# Designing an antibody against a TIGR02450 family Trp-rich protein

This site on a bacterial TIGR02450 family Trp-rich protein mixes lysines and arginines with acidic, aromatic and aliphatic side chains. How can an antibody Fv cover the nonpolar patches while accommodating the charges between them?

Target: MNYLKTKWTSVEKINGWRHYEVRNVHKKNKKLELFSVCDRNNSIMVDLNEIKDKTKWIPGWKEIV

Starting design: VH: QVQLQQPGAELVMPGASVKLSCKASGYTFDDHRDHWVKQRPGEGLEWIGEIFWIIGGRNDNQKFKGKATLTVDKSSSTAYMQLSSLTSEDSAVYYCARDASEYFQGGDFDYWGQGTSVTVSS VL: DIQMTQSPSSLSASLGGKVTITCKASQDLNYLVAWYQHKPGKGPRLLIHYLNKLHPGIPSRFSGSGSGRDYSFSISNLEPVDIATYYCLQTLIRDTFGAGTKLELK

Backbone model:
């Protein structure tokens, strides 16, 4: 699966934000760099195993109730 | 069916501001961003910026900093771009567009409005 | 910001022929390039996205290729309906159009 430009929602807020987009893939380390859609200076590194964990990440940009 | 509805034309005075609308329908807005694109007569396409429906965040082309302000109003299903301090260089067709429907592979502009022709009178 | 250098600025080619348009980026795009057709009086039309994926309804005579910073777009078996201006777009960050290529038929 190609993760670049994929859209994600964090179940728990991370640095105050939930909505992220993958803008870099670090293939050697198997990590994704996700940027907050509202704060371009807010990036996080997420393991490929973590992004597949549906208890932590929802595909797409969704509202959390 | 996806639709992006823009007014056909706006005639405005130099030094004024204009607020262009893009009424969206037929899709789930939160999964998408709205883009704005400028084209002057006889010139190429120029990206102005993007805005995210889900929370209203923006990324702008630095060239348009201070010129263009993007907003969205989910209650009216409308994206807006305000152009300020108008000059003849702002006379152009302005398009709105959305990014692709696949939330795993966003980024391309798959649906476009028909464009609004802005004329700044002398 | 990512610079997109599109070449050539114009092309003249024969019916049934093939043309190739190139875009060079100032940094690696990881295949995040799209190609648009724009005709006067109409909004732009998406042809190809993510390097080489045809948008639904686009004929297979349109193609894309490339990697890293260097990307190409080709039209084979040219038809009169292909008279248009063509643009590349990088979609990695703060999207950037190439300057465009005007296609004319001889």
């Amino acid at each position: 699966m190609n993760y670049l430009k994929t859209k994600w929602t964090s179940v728990e807020k991370i640095n105050g934000w939930r909505h992220y987009e993958v803008r870099n893939v670090h293939k050697k380390n198997k990590k994704l760099e996700l940027f907050s859609v509202c704060d371009r200076n807010n990036s996080i590194m997420v393991d490929l195993n973590e992004i597949k964990d549906k208890t932590k990440w929802i595909p797409g940009w969704k509202e959390i109730v | 069916q996806v639709q992006l509805q823009q007014p056909g034309a706006e005639l405005v005075m130099p030094g004024a501001s204009v607020k262009l609308s893009c009424k969206a329908s037929g899709y789930t807005f939160d999964d998408h961003r709205d883009h704005w694109v400028k084209q002057r007569p006889g010139e190429g396409l120029e990206w102005i910026g993007e805005i995210f429906w889900i929370i209203g965040g923006r990324n702008d082309n630095q060239k348009f900093k201070g010129k263009a302000t993007l907003t969205v109003d989910k209650s009216s299903s409308t994206a807006y771009m305000q152009l300020s301090s108008l000059t003849s260089e702002d006379s152009a067709v302005y398009y709105c567009a959305r990014d692709a429907s696949e939330y795993f592979q966003g980024g391309d502009f798959d649906y476009w409005g028909q464009g609004t022709s802005v004329t700044v009178s002398s | 910001d990512i610079q997109m250098t599109q070449s050539p600025s114009s092309l003249s080619a024969s019916l049934g022929g093939k043309v190739t348009i190139t875009c060079k980026a100032s940094q690696d795009l990881n295949y995040l390039v799209a190609w648009y057709q724009h005709k006067p009086g109409k909004g732009p039309r998406l042809l190809i996205h993510y390097l080489n994926k045809l948008h639904p309804g686009i004929p297979s005579r349109f193609s894309g290729s490339g990697s890293g910073r260097d990307y190409s777009f080709s039209i084979s078996n040219l038809e009169p309906v292909d008279i248009a201006t063509y643009y590349c777009l990088q979609t990695l960050i703060r999207d950037t159009f190439g300057a465009g290529t005007k296609l004319e038929l001889k």

Binder residues are marked heavy or light and numbered sequentially along each chain; unmarked residues belong to the target. However plausible, all structures and binding effects here are computed, not measured.

## Heavy I54->L + heavy Q105->R + light L92->Y

Problem: Heavy I54 (CDR-H2) contacts H19 and E63, heavy Q105 (CDR-H3) grazes N2, K5 and T6, and light L92 (CDR-L3) grazes K5 and R23. What outcome is expected from these mutations?

Solution: Much improved predicted binding makes this the best design so far. Heavy R105 hydrogen-bonds to the N2 and L4 backbones, light Y92 lies against R23 and hydrogen-bonds to E33, and heavy L54 adds K62. Longer reach probably helps, outweighing lost salt bridges to K62 and E63.

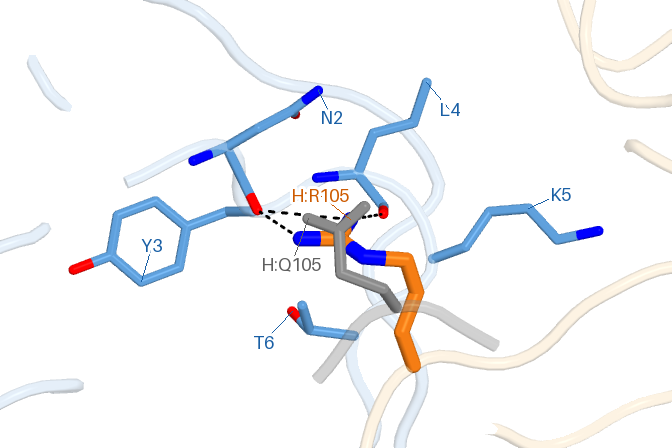
Heavy Q105->R beside N2, L4 and K5, with the old side chain gray, the new orange and target residues blue. Only one of the repeated predictions is pictured each time, with dashes for its possible hydrogen bonds; the text goes by what most predictions agree on, which may be fewer bonds.

## Heavy G106->V + light R94->L

Problem: Heavy G106 pairs backbones with K5; light R94 hydrogen-bonds to N41. How would this variant fare?

Solution: Likely better, and it is carried forward. Heavy V106 keeps the pairing and nestles among K5, K7, E21 and W61, plausibly filling empty space. Light L94 contacts R40 and bonds to it through the backbone.

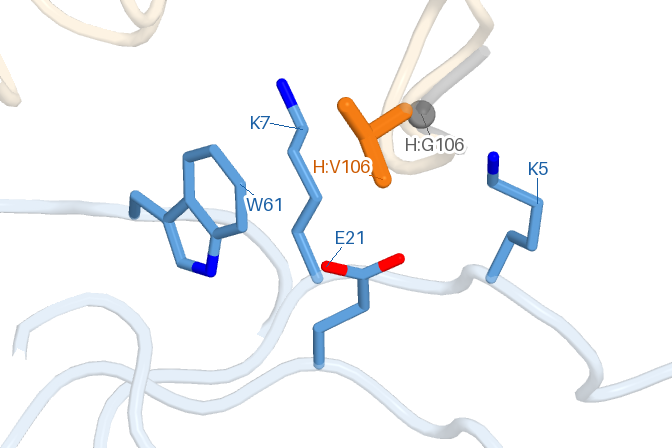
Heavy G106->V among K5, K7, E21 and W61.

## Heavy F52->M + heavy D108->S

Problem: Heavy F52 rests on H19, V37, C38 and W61; heavy D108 skims K5. Could these mutations tighten the hold?

Solution: No, the predicted hold is far looser, and both are dropped. Heavy M52 loses C38, heavy S108 makes no lasting contact, and heavy I55 leaves W17. A flexible chain may fill this patch less well than a ring.

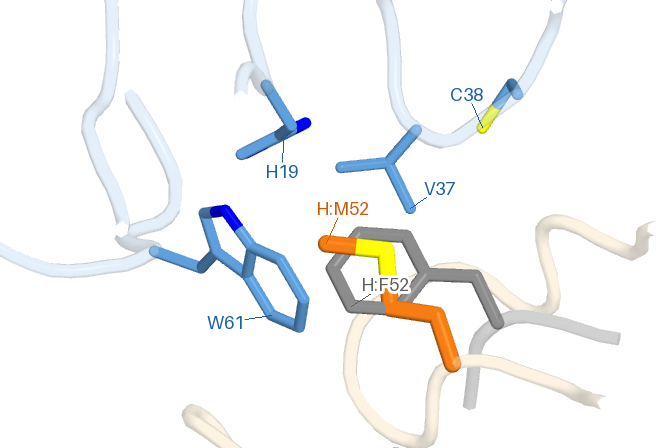
Heavy F52->M near H19, V37, C38 and W61.

## Heavy D31->Y + heavy E50->Y

Problem: Heavy D31 (CDR-H1) salt-bridges K7 and touches W61; heavy E50 salt-bridges R40. Does replacing them affect binding?

Solution: It seems to: predicted binding weakens, so neither stays. Heavy Y31 keeps W61 and heavy Y50 reaches V37, but these contacts apparently cannot repay the lost charge pairs.

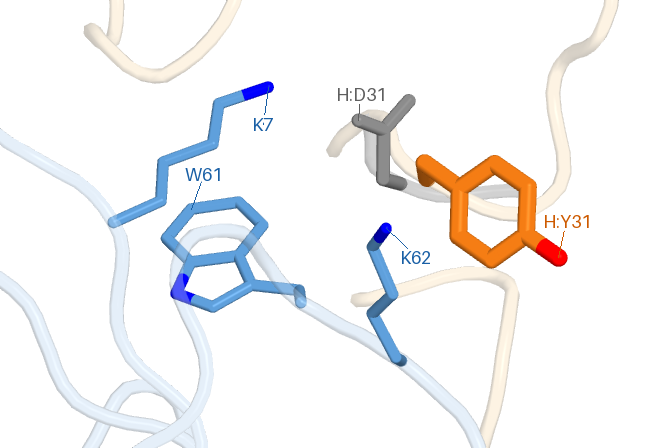
Heavy D31->Y near K7 and W61.

## Heavy I55->K + heavy D108->L

Problem: Heavy I55 covers W17, H19 and C38; heavy D108 skims K5. Can this variant out-bind the best design so far?

Solution: No, it is predicted to fall short and is discarded. Heavy K55 retains only H19, and heavy L108 finds no stable partner. Charge probably suits this largely nonpolar patch poorly.

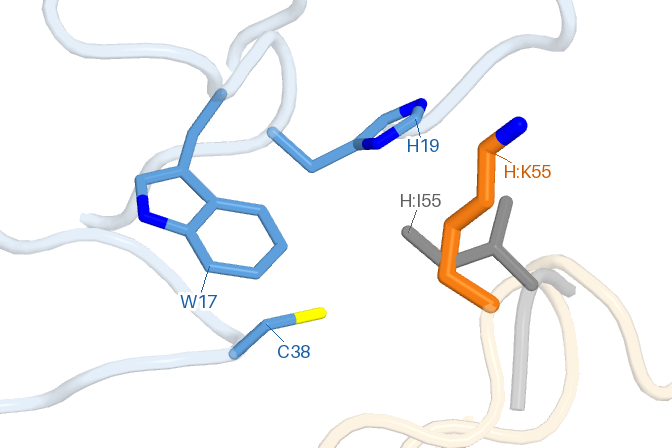
Heavy I55->K beside W17, H19 and C38.

## Heavy F52->P + heavy L54->I

Problem: Heavy F52 spans H19, V37, C38 and W61; heavy L54 meets H19, K62 and E63. Could these mutations weaken the interaction?

Solution: Yes, it likely weakens greatly, and neither is kept. Heavy I54 retains its partners and adds W61, while heavy P52 touches only V37. The missing aromatic ring is the likelier cause.

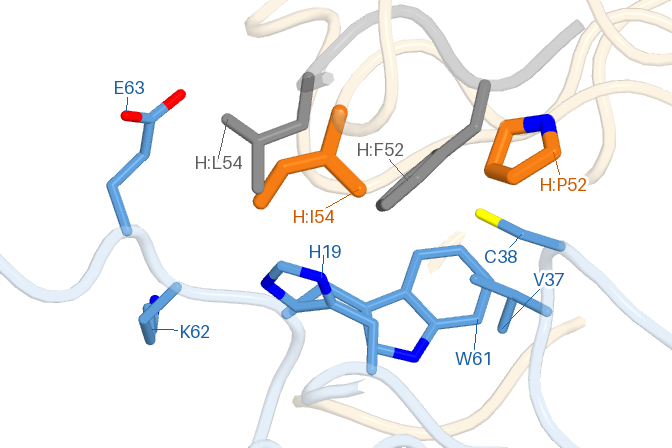
Heavy L54->I + heavy F52->P near H19, V37, W61 and E63.

## Heavy R33->Y + light T91->D

Problem: Heavy R33 salt-bridges E21 but sits near the like-charged R40; light T91 makes backbone hydrogen bonds with R23 and R40. What outcome is expected?

Solution: Binding is likely much impaired, so both are dropped. Heavy Y33 contacts V37 and W61, and light D91 salt-bridges K5 and R40. Leaving E21 without its partner may cost more than these gains.

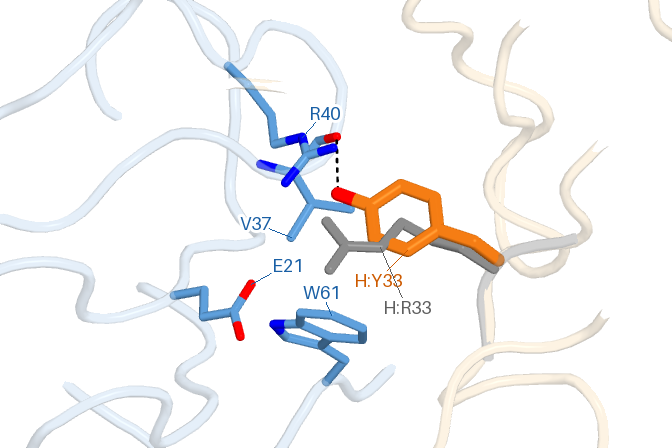
Heavy R33->Y among E21, V37, R40 and W61.

## Heavy D31->S + light Y92->R

Problem: Heavy D31 engages K7 and W61; light Y92 lies against R23, with a backbone hydrogen bond. How would the binder fare with these mutations?

Solution: Likely far worse; the variant is set aside. Heavy S31 loses the salt bridge, and light R92 only brushes R23 and N24. Repulsion from R23 may compound the loss.

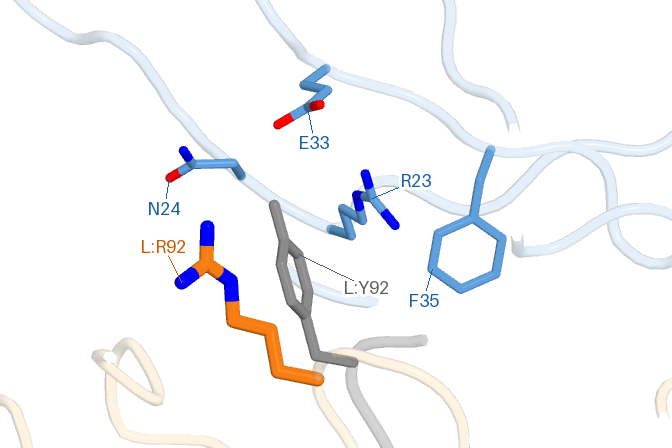
Light Y92->R beside R23 and N24.

## Heavy N59->G + heavy F104->W

Problem: Heavy N59 hydrogen-bonds to the V37 and R40 backbones; heavy F104 pairs backbones with K7 and touches G60. Could this variant grip more tightly?

Solution: No, its modelled grip is far looser, and it is dropped. Heavy W104 keeps the pairing but loses G60, while heavy G59 disengages. Losing the amide's hydrogen bonds probably matters.

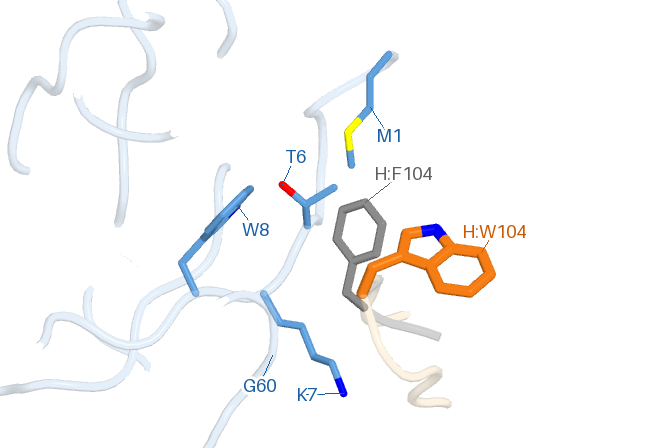
Heavy F104->W near K7 and G60.

## Heavy F52->V + heavy N59->W + heavy R105->Y

Problem: Heavy F52 covers the patch around V37, heavy N59 bonds to the V37 and R40 backbones, and heavy R105 to those of N2 and L4. Do these mutations affect binding?

Solution: They seem to: predicted binding weakens sharply, and none stays. Heavy V52 loses H19 and C38, heavy W59 leans on F35 and R40 without those hydrogen bonds, and heavy Y105 merely grazes K5. The binder shifts and loses salt bridges to K7 and R40, so blame is hard to assign.

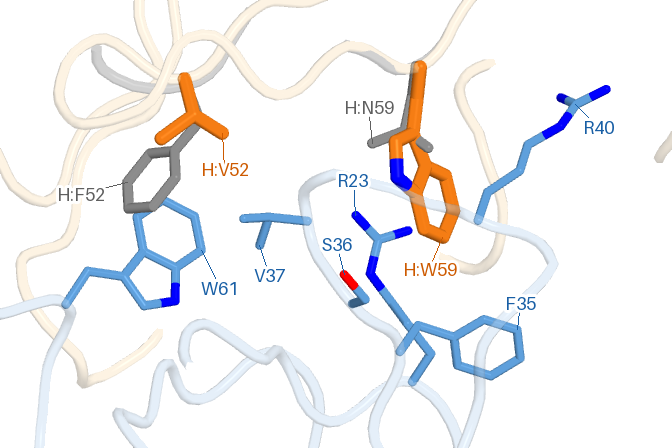
Heavy N59->W + heavy F52->V near F35, V37, R40 and W61, with the old binder overlaid on the new pose.

## Heavy S101->D + light D95->P

Problem: Heavy S101 hydrogen-bonds to K7; light D95 salt-bridges R40. Can this variant out-bind the best design so far?

Solution: Yes, it is predicted to, and it takes over. Heavy D101 rests against K7 and forms a salt bridge. Light P95 gives up its own, but light I93 gains a backbone hydrogen bond with R40. Either mutation could drive the gain.

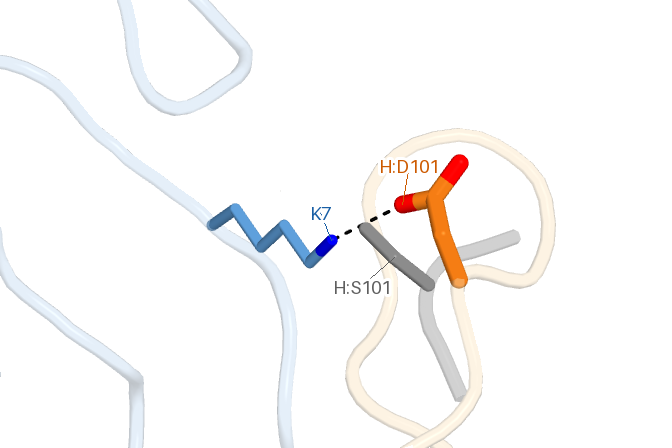
Heavy S101->D beside K7.

## Heavy R58->Y + light Y50->M

Problem: Heavy R58 skims C38; light Y50 (CDR-L2) rests on K5. Could these mutations weaken the interaction?

Solution: Unlikely; predicted binding stays similar, and neither is adopted. Heavy Y58 still skims C38, and light M50 brushes L4 and K5. Both positions appear peripheral.

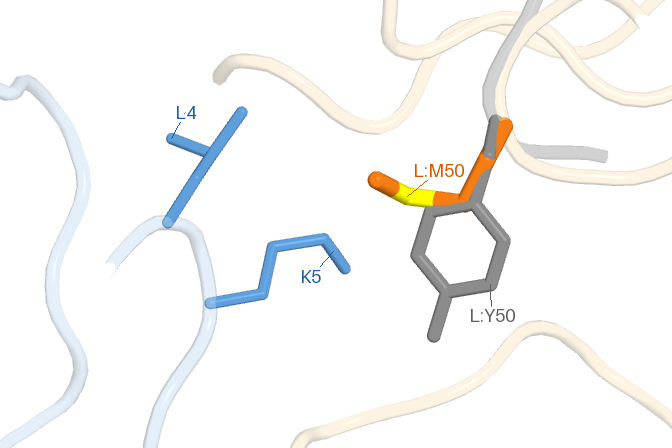
Light Y50->M near L4 and K5.

## Light Y50->Q + light L94->G

Problem: Light Y50 contacts K5, and light L94 contacts R40. What outcome is expected?

Solution: Binding is likely comparable, so the best design so far stands. Both contacts fade and light I93 loses its bond with R40, suggesting that these interactions contribute little.

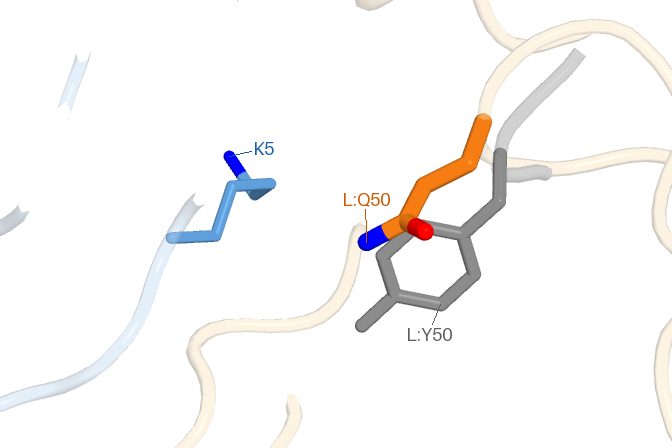
Light Y50->Q beside K5.

## Heavy D101->F + light L94->P

Problem: Heavy D101 salt-bridges K7; light L94 leans on R40. How would this variant fare?

Solution: Likely far worse, and it is discarded. Light P94 still contacts R40, but heavy F101 hardly reaches K7. The lost charge pair is the likelier cause, though proline could also strain its loop.

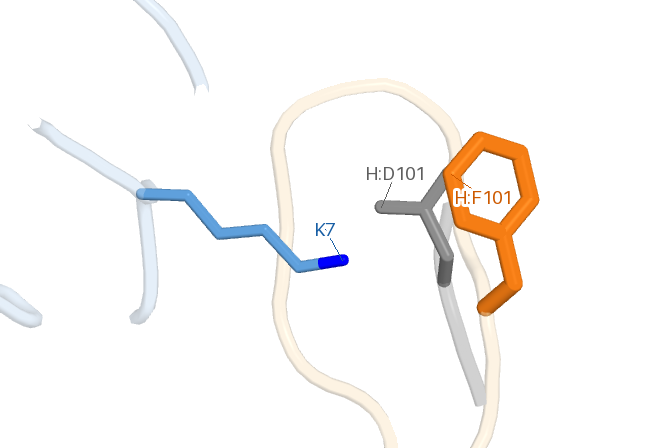
Heavy D101->F beside K7.

## Heavy D31->Q + light I93->L

Problem: Heavy D31 and light I93 now make backbone hydrogen bonds with K7 and R40, respectively. Could these mutations tighten the hold?

Solution: No, the predicted hold stays similar, and neither is kept. Both bonds survive, and heavy Q31 adds a hydrogen bond to the W61 backbone. With heavy D101 pairing with K7, the acid at heavy 31 is probably no longer needed.

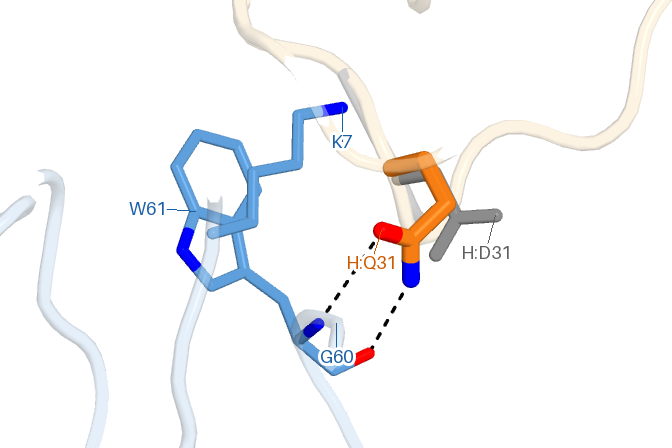
Heavy D31->Q near K7, G60 and W61.

## Heavy D101->R + heavy V106->I

Problem: Heavy D101 salt-bridges K7; heavy V106 sits among K5, K7, E21 and W61. Do these mutations affect binding?

Solution: They seem to: predicted binding weakens, and both are dropped. Heavy I106 keeps the same partners, whereas heavy R101 only grazes K7, and heavy F104 leaves P59 and G60. Reversing the charge beside K7 is the probable cause.

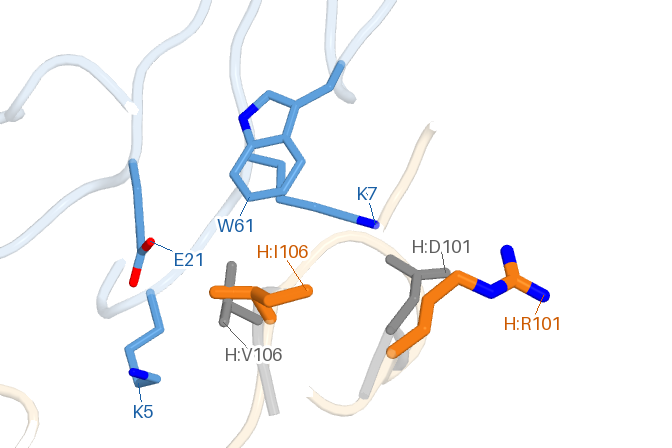
Heavy V106->I + heavy D101->R near K5, K7, E21 and W61.

## What the target wants

The best design overall carries heavy I54->L + heavy S101->D + heavy Q105->R + heavy G106->V + light L92->Y + light R94->L + light D95->P. It is predicted to bind far better than the start, with a confidently modelled interface.

Final design: VH: QVQLQQPGAELVMPGASVKLSCKASGYTFDDHRDHWVKQRPGEGLEWIGEIFWLIGGRNDNQKFKGKATLTVDKSSSTAYMQLSSLTSEDSAVYYCARDADEYFRVGDFDYWGQGTSVTVSS VL: DIQMTQSPSSLSASLGGKVTITCKASQDLNYLVAWYQHKPGKGPRLLIHYLNKLHPGIPSRFSGSGSGRDYSFSISNLEPVDIATYYCLQTYILPTFGAGTKLELK

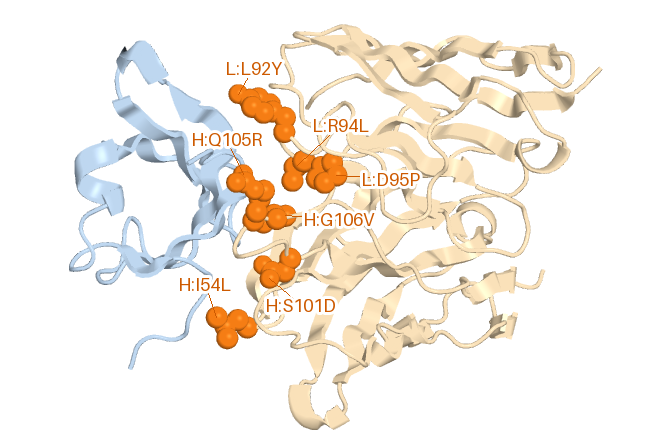
The final complex, target pale blue and binder pale orange, with side chains that differ from the start as orange spheres.

Because mutations always came in groups, individual roles are inferred. In CDR-H3, the predictions favor backbone pairing with K7 and K5 through heavy 104 and 106, a small branched side chain at heavy 106, and arginine at heavy 105 reaching the target backbone. They also favor charge partners: aspartate at heavy 101 for K7, arginine at heavy 33 for E21, and glutamate at heavy 50 for R40.

Around W17, H19, V37 and W61, the predictions favor phenylalanine at heavy 52 and aliphatic side chains at heavy 54 and 55. Asparagine at heavy 59 suits the exposed backbone nearby, and tyrosine at light 92 suits R23. Heavy 58 and light 50 appear tolerant.

The predictions disfavor removing the ring at heavy 52, trading the favored charge pairs for aromatic bulk, and placing positive charge at heavy 55, heavy 101 or light 92.